Client: The target is an ArsR family transcriptional regulator from Halodesulfovibrio. Its site is mostly helical and mixes oily side chains with charged ones, so a binder has to cover the first kind without stranding the second away from water or a partner.

The target sequence is: MNNLTQTFKALSDQNRLRIIVTLMEYDELCACQFTELLGIAGATVSRHLGVLHNAGLVQSRKDGRWIFYSLSNTAASCRPVLDWIREEARSCPEVKEDMARLSKILACNPEEICRKQRTGA

The starting minibinder, 63 residues long, is: QLFDYSGFTPSEARMAVRLASRFVAWMERKGVDPAKVELLKMAHQMFLELREVKRREEAAENQ

Folding the sequences together gives this model.
Amino acid sequence: MNNLTQTFKALSDQNRLRIIVTLMEYDELCACQFTELLGIAGATVSRHLGVLHNAGLVQSRKDGRWIFYSLSNTAASCRPVLDWIREEARSCPEVKEDMARLSKILACNPEEICRKQRTGA
Amino acid sequence: QLFDYSGFTPSEARMAVRLASRFVAWMERKGVDPAKVELLKMAHQMFLELREVKRREEAAENQ
Repeated sequence: MNNLTQTFKALSDQNRLRIIVTLMEYDELCACQFTELLGIAGATVSRHLGVLHNAGLVQSRKDGRWIFYSLSNTAASCRPVLDWIREEARSCPEVKEDMARLSKILACNPEEICRKQRTGA
Repeated sequence: QLFDYSGFTPSEARMAVRLASRFVAWMERKGVDPAKVELLKMAHQMFLELREVKRREEAAENQ
């Protein structure tokens, strides 16, 4: 029962919902790309990703220096919640704006985006 | 068995209650039967625990 309660707690922040919806459309993203999309501090993005990971909603993989995040495949009990969110997101104007911004972010070199954010620019 | 809400703000707790209520309503419209009773029990338990978190935080603010 802890997983479903943690699921709703993890989804109870607008930026964490934006992260989840983004990962429904794109297989994986790094923290720097989320930082650029959300326009919030990188440390705050890392905390949000940690909350989502602890709730079993996202998973990560390392590829050299990079950490990539994707939706977790192990949460069968959470699938109806994710289906609900996907359905609600289809007509949400804020989601449409996020996807448009993300397509521009994905056209950029992610190494350069991450480097700028690490130096505090 | 008590859920730990100590890492979440009061606004996150209120949002969680609203999301759970909307999800249960969505489930009823879709006719999802096999999980419905378990989710309703969970939503009820979440409401009880979130009310307790709110009560404790309000008491702490009055000091």

Consultant: Every structure and outcome here is a computed view of the interface, not a laboratory measurement. Each candidate makes one change to the baseline, the best design so far, and is compared with it.

Client: Binder Ala16, in helix 1, makes a backbone hydrogen bond to target Ser12. Is binding lost with A16W?

Consultant: Yes, predicted binding declines, so the starting design remains the baseline. The candidate has no reliable placement on the target. With the backbone so close to target Ser12, there is probably too little room for tryptophan.

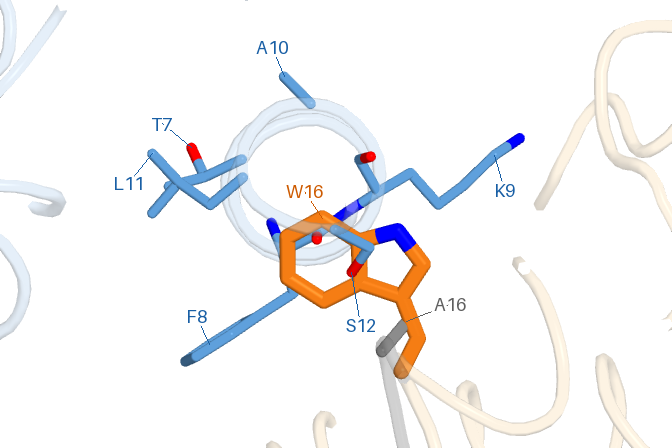
A16W laid onto the earlier pose near target Phe8, Leu11 and Ser12, with the old side chain gray, the new one orange and target residues blue. Dashes in these pictures mark polar contacts in a single prediction; the text goes by what most predictions agree on, which may be fewer bonds.

Client: The binder's own Phe8, in a loop, rests against target Lys9. Should I expect F8L to boost binding?

Consultant: No, expect about the same binding, and no new baseline. Leucine still meets target Lys9, and binder Leu19 picks up target Leu17. An aromatic ring seems unnecessary for keeping the lysine contact.

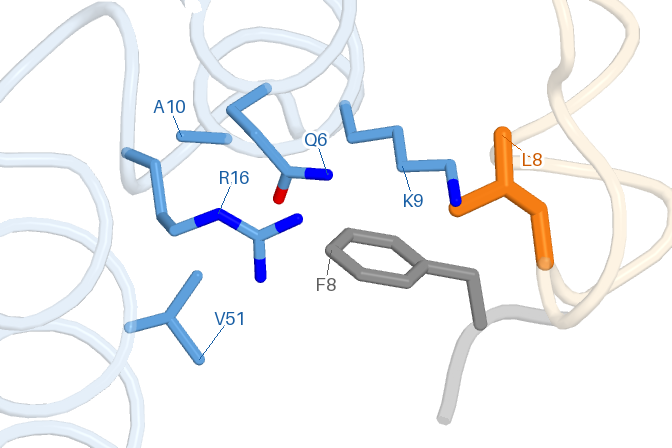
F8L with target Gln6, Lys9 and Arg16.

Client: Binder Met15, in helix 1, lies against target Ser12, Asp13 and Leu17. Could you tell me whether M15G improves affinity?

Consultant: No, predicted affinity is steady, and methionine stays. Glycine only grazes target Ser12, but the binder shifts and its Ala16 reaches target Phe8, which may offset the loss.

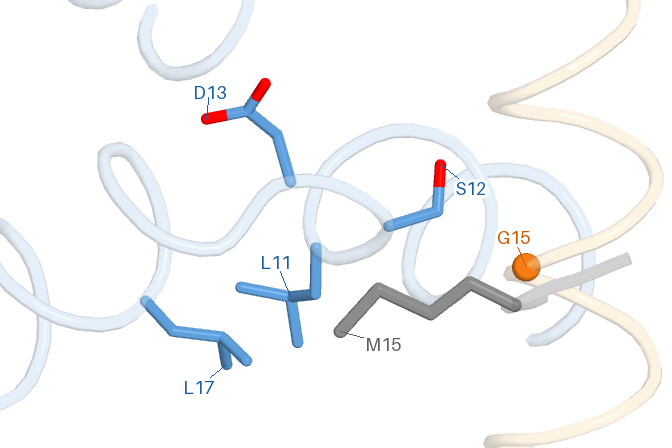
M15G with target Ser12, Asp13 and Leu17.

Client: Binder Tyr5, in a loop, just brushes target Lys9. Does Y5Q make this a weaker binder?

Consultant: No, modelled binding is essentially unchanged, and the baseline stands. Glutamine finds no lasting contact, suggesting that this position contributes little.

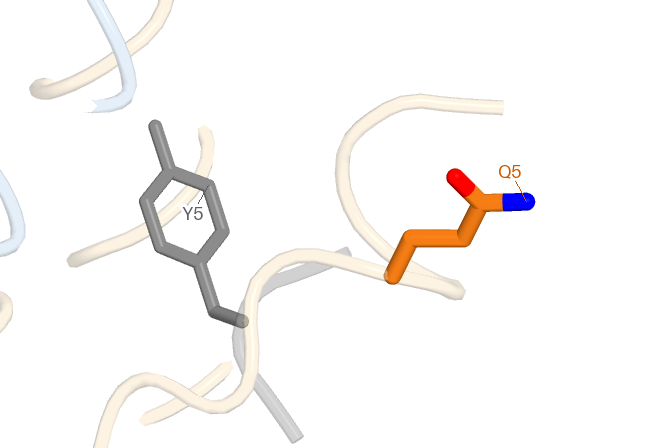
Y5Q, with the old binder laid onto the new pose and no target residue near enough to draw.

Client: Binder Phe23, in helix 1, touches target Phe8, Pro80, Val81 and Trp84. Can you tell me whether F23A improves or worsens binding?

Consultant: It greatly improves predicted binding, and this candidate becomes the baseline. Alanine keeps only target Trp84, but the binder settles differently. Its Gly7 makes a backbone hydrogen bond to target Lys9, and its Met27 meets target Pro80. Binder Glu12 gains a salt bridge to target Lys9 and escapes the like charge of target Asp13. Despite its own contacts, the bulky ring probably holds the rest of the binder out of position.

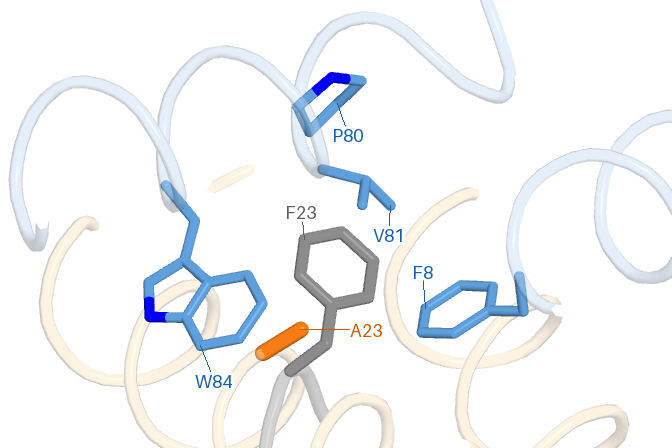
F23A with target Phe8, Pro80, Val81 and Trp84.

Client: Binder Ala23 now sits against target Trp84. Is binding lost with A23G?

Consultant: Yes, predicted binding declines sharply, so alanine stays. Glycine hardly reaches target Trp84, binder Gly7 loses its hydrogen bond to target Lys9, and binder Leu39 leaves target Leu4. Alanine's methyl group likely fills a small space and steadies the helix, and glycine can do neither.

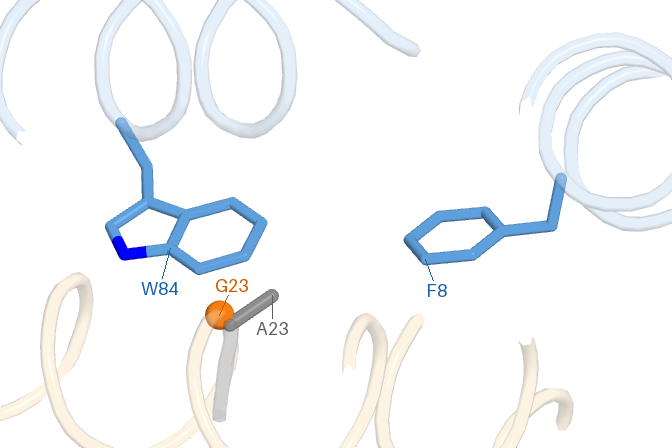
A23G with target Phe8 and Trp84.

Client: Binder Val32, in a loop, contacts target Pro80. Should I expect V32I to boost binding?

Consultant: Yes, a boost is predicted, and Ile32 joins the baseline. Its partner is still target Pro80, so the contacts alone don't explain the gain. The extra carbon may fit more snugly against the proline ring.

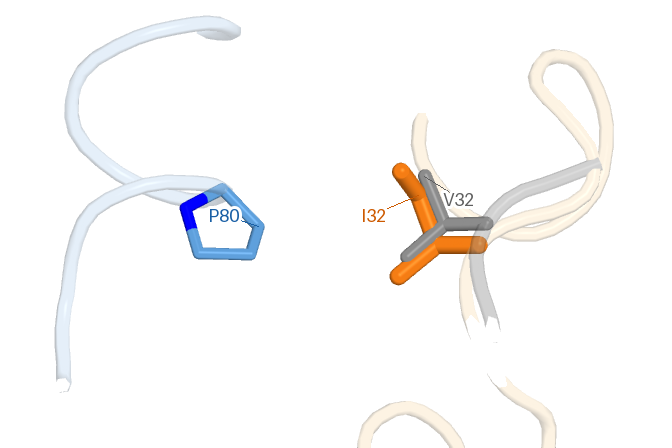
V32I beside target Pro80.

Client: In this baseline, binder Met15 still touches target Ser12, Asp13 and Leu17. I'd like to know whether M15L improves affinity.

Consultant: No, computed affinity drops steeply, and methionine is kept. Leucine holds target Ser12 and Asp13 but misses Leu17. That loss is unlikely to be the whole reason, since glycine is tolerated in the starting design. Leucine's branch may fit poorly where a flexible chain or none can fit, or the shifted pose may be more demanding.

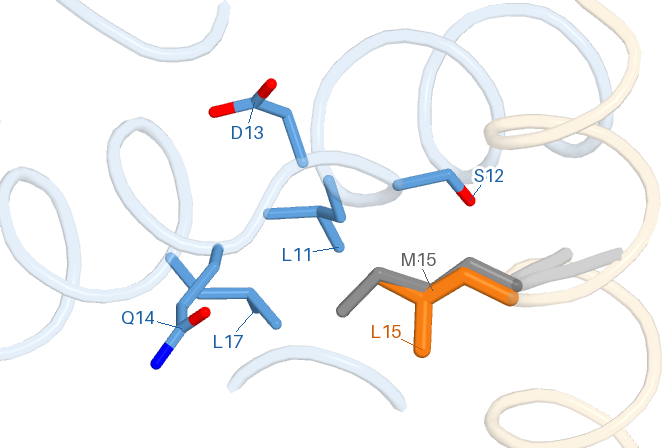
M15L with target Ser12, Asp13 and Leu17.

Client: Binder Leu40, in helix 2, nestles against target Leu4 and Phe8. Does L40G make this a weaker binder?

Consultant: Yes, it is predicted to be far weaker, so the baseline keeps leucine. No dependable bound arrangement emerges. Glycine probably leaves a hydrophobic gap and loosens the helix.

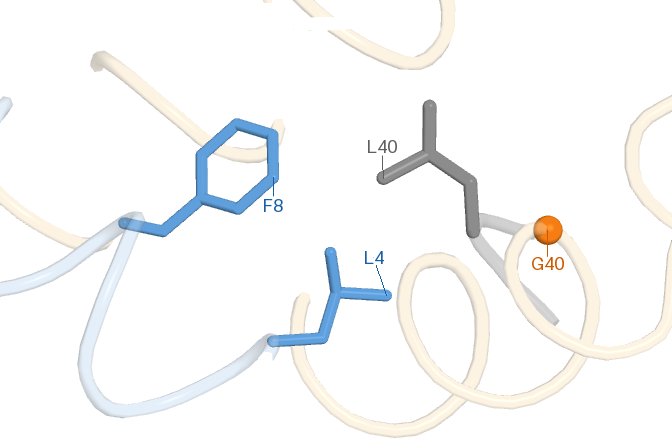
L40G laid onto the earlier pose, with target Leu4 and Phe8.

Client: Binder Glu12, in helix 1, touches target Lys9 and Ser12 and forms salt bridges with target Lys9 and Arg16. Does E12D improve or worsen binding?

Consultant: It worsens predicted binding severely, and glutamate stays. The candidate's position is too uncertain to assign contacts. Aspartate has the same charge but is one carbon shorter, so it may be unable to reach both partners. It is also less suited to a helix.

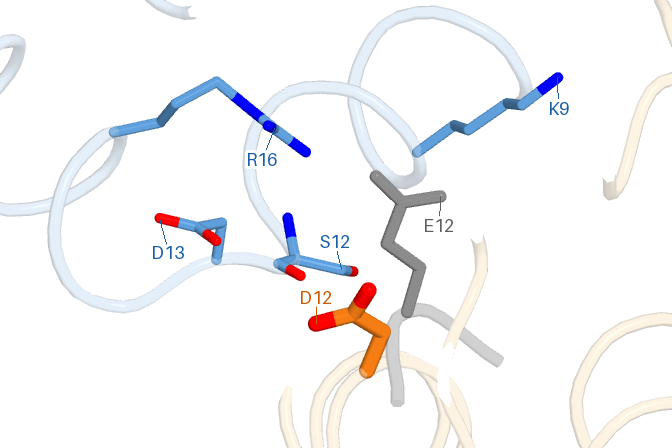
E12D with target Lys9, Ser12, Asp13 and Arg16.

Client: Binder Leu39, in helix 2, leans on target Met1 and Leu4. Is binding lost with L39M?

Consultant: No, it's preserved in the prediction, and the baseline stands. Methionine only skims target Met1, Leu4 and Ser77, so close packing here appears dispensable.

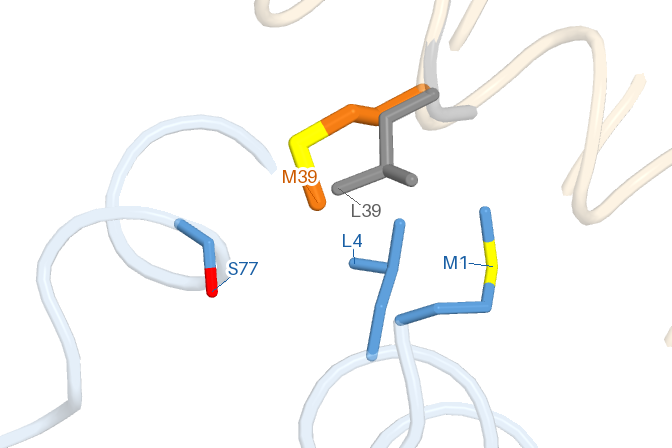
L39M with target Met1, Leu4 and Ser77.

Client: The binder's loop residue Phe8 now contacts target Thr5 and Lys9. Should I expect F8W to boost binding?

Consultant: Yes, expect a boost, and Trp8 enters the baseline. Tryptophan keeps target Lys9 but not Thr5, and binder Leu40 loses target Leu4, so the contacts don't account for the gain. Perhaps the broad ring covers the lysine's carbon chain better than phenylalanine or leucine can.

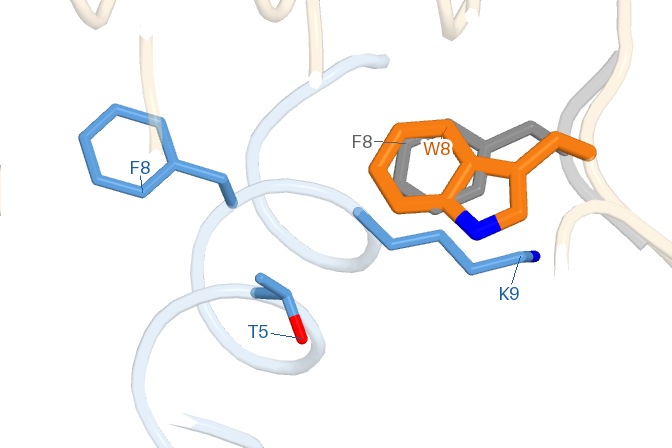
F8W on the binder, with target Thr5, Phe8 and Lys9.

Client: Binder Ala23 still rests on target Trp84. Could you tell me whether A23K improves affinity?

Consultant: No, predicted affinity drops a long way, and alanine remains. The candidate cannot be placed with confidence. Lysine presumably forces a long, charged chain into a tight, nonpolar space. Taken with phenylalanine and glycine, this suggests that a methyl group is about the size that fits.

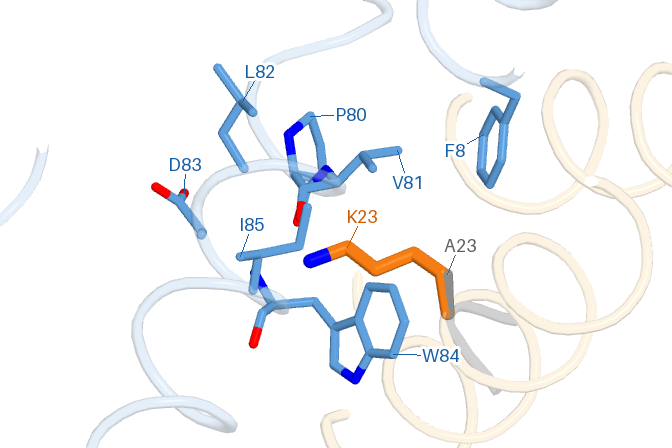
A23K laid onto the earlier pose, with target Phe8, Pro80, Val81 and Trp84.

Client: Binder Leu19, in helix 1, sits among target Phe8, Leu11 and Trp84. Does L19Y make this a weaker binder?

Consultant: Yes, weaker as modelled, so leucine stays. Tyrosine keeps target Phe8 and Trp84 but trades Leu11 for Leu17. A flat ring with a polar tip probably suits this oily patch less well than compact leucine.

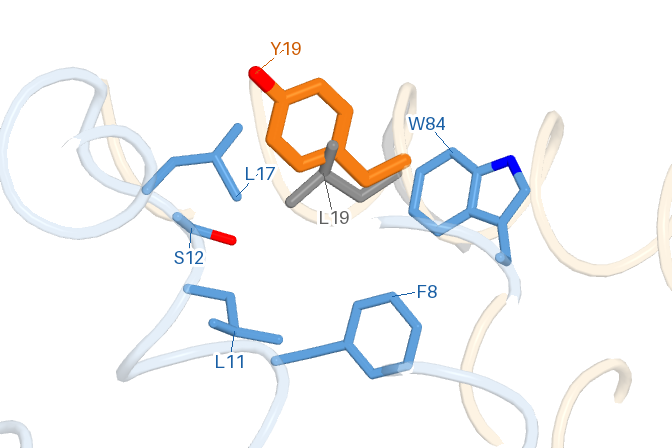
L19Y with target Phe8, Leu11, Leu17 and Trp84.

Client: Binder Lys36, in helix 2, makes only glancing contact with target Ala76 and Pro80. Can you tell me whether K36R improves or worsens binding?

Consultant: Neither; the prediction looks neutral, and lysine is kept. Arginine makes the same faint contacts. Neither target residue is charged, so there is likely little to gain from swapping one positive side chain for another.

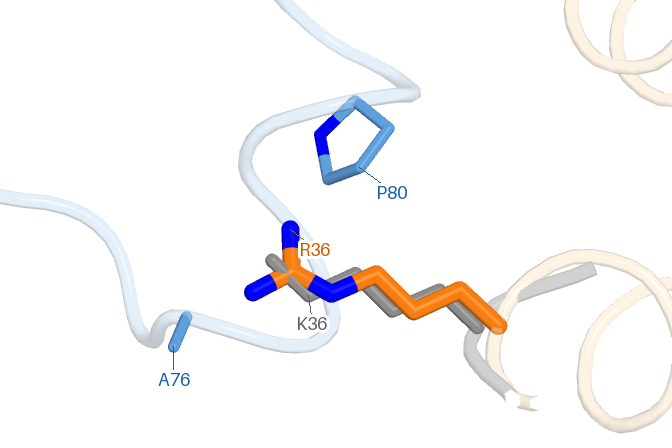
K36R with target Ala76 and Pro80.

Client: Binder Leu40 now has target Phe8 as its only partner. Is binding lost with L40I?

Consultant: No, predicted binding is preserved, and the baseline holds. Isoleucine touches both target Leu4 and Phe8, while binder Met27 loses target Val81. Given the result with glycine, hydrophobic bulk seems to matter here more than exact shape.

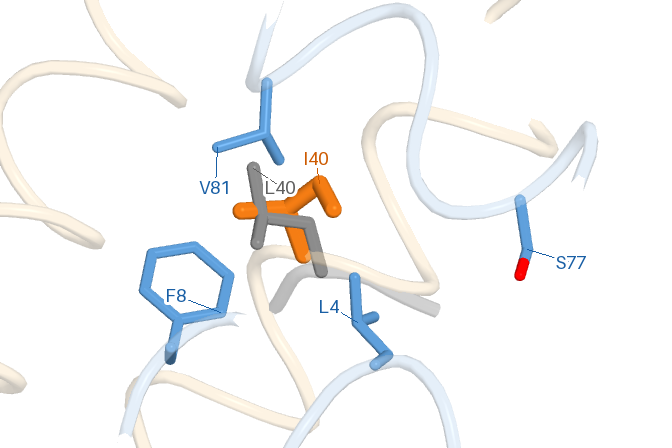
L40I with target Leu4, Phe8 and Val81.

Client: Binder Trp26, in helix 1, lies across target Asp83, Trp84 and Glu87, and hydrogen bonds to that glutamate. Should I expect W26Y to boost binding?

Consultant: No, expect a large decline, so tryptophan stays. Tyrosine keeps target Trp84 and Glu87, hydrogen bond included, but loses Asp83. Binder Met27 also leaves target Val81, although binder Leu40 regains target Leu4. The hydrogen bond alone appears insufficient, and the wider surface of tryptophan probably matters.

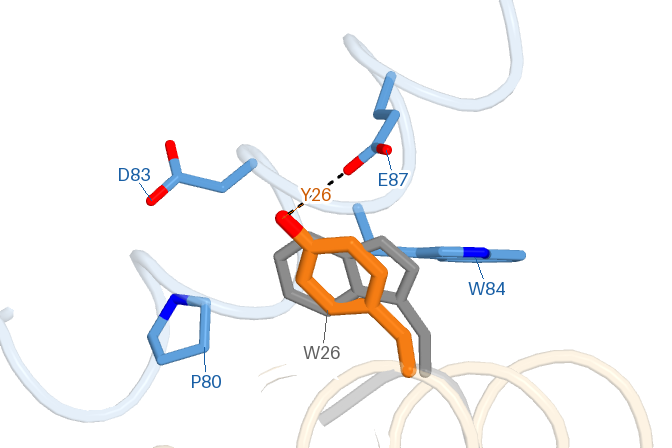
W26Y with target Asp83, Trp84 and Glu87.

Client: Binder Leu39 still contacts target Met1 and Leu4. I'd like to know whether L39S improves affinity.

Consultant: No, computed affinity is steady, and leucine remains. Small, polar serine scarcely reaches either target residue. As with methionine, this suggests that those contacts add little.

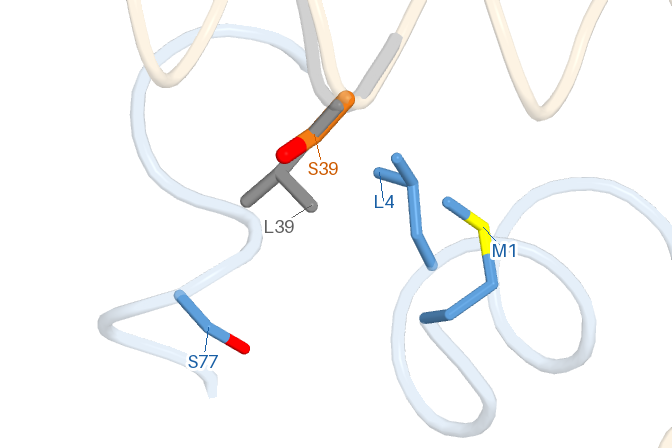
L39S with target Met1, Leu4 and Ser77.

Client: Which design is best overall?

Consultant: The one carrying F23A, V32I and F8W. Its interface is confidently modelled, and it is predicted to bind far better than the start.

Its sequence is: QLFDYSGWTPSEARMAVRLASRAVAWMERKGIDPAKVELLKMAHQMFLELREVKRREEAAENQ

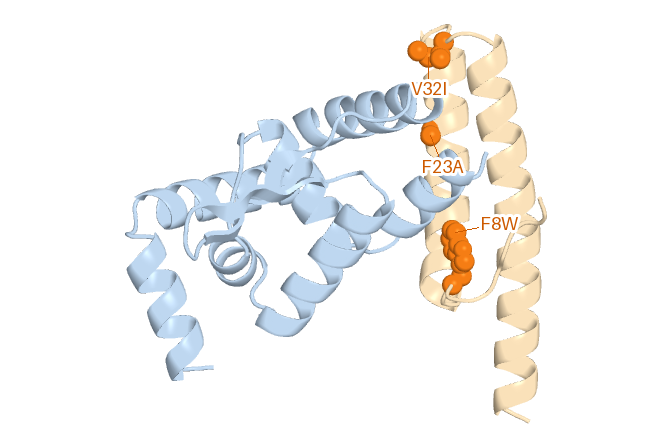
The final complex, with the target pale blue, the binder pale orange and the side chains from F8W, F23A and V32I as orange spheres.

Client: What does this target want from a binder?

Consultant: The predictions favor a close hydrophobic fit around target Phe8 and Trp84. On the binder, that means leucine at 19, alanine at 23, tryptophan at 26, and leucine or isoleucine at 40. They also favor glutamate at binder position 12, long enough to pair with target Lys9 and Arg16, and a small residue at 16, where the backbone meets target Ser12. In the binder's loops, Trp8 against target Lys9 and Ile32 against target Pro80 fare best among the residues tried. Binder positions 5, 36 and 39 tolerate the changes made there.

The predictions argue against bulk at binder positions 16 and 23, lysine at 23, and glycine at 23 or 40. They also disfavor tyrosine at 19 or 26, aspartate at 12, and leucine in place of methionine at 15. At these positions, reach and shape appear to matter even when the general chemistry is kept.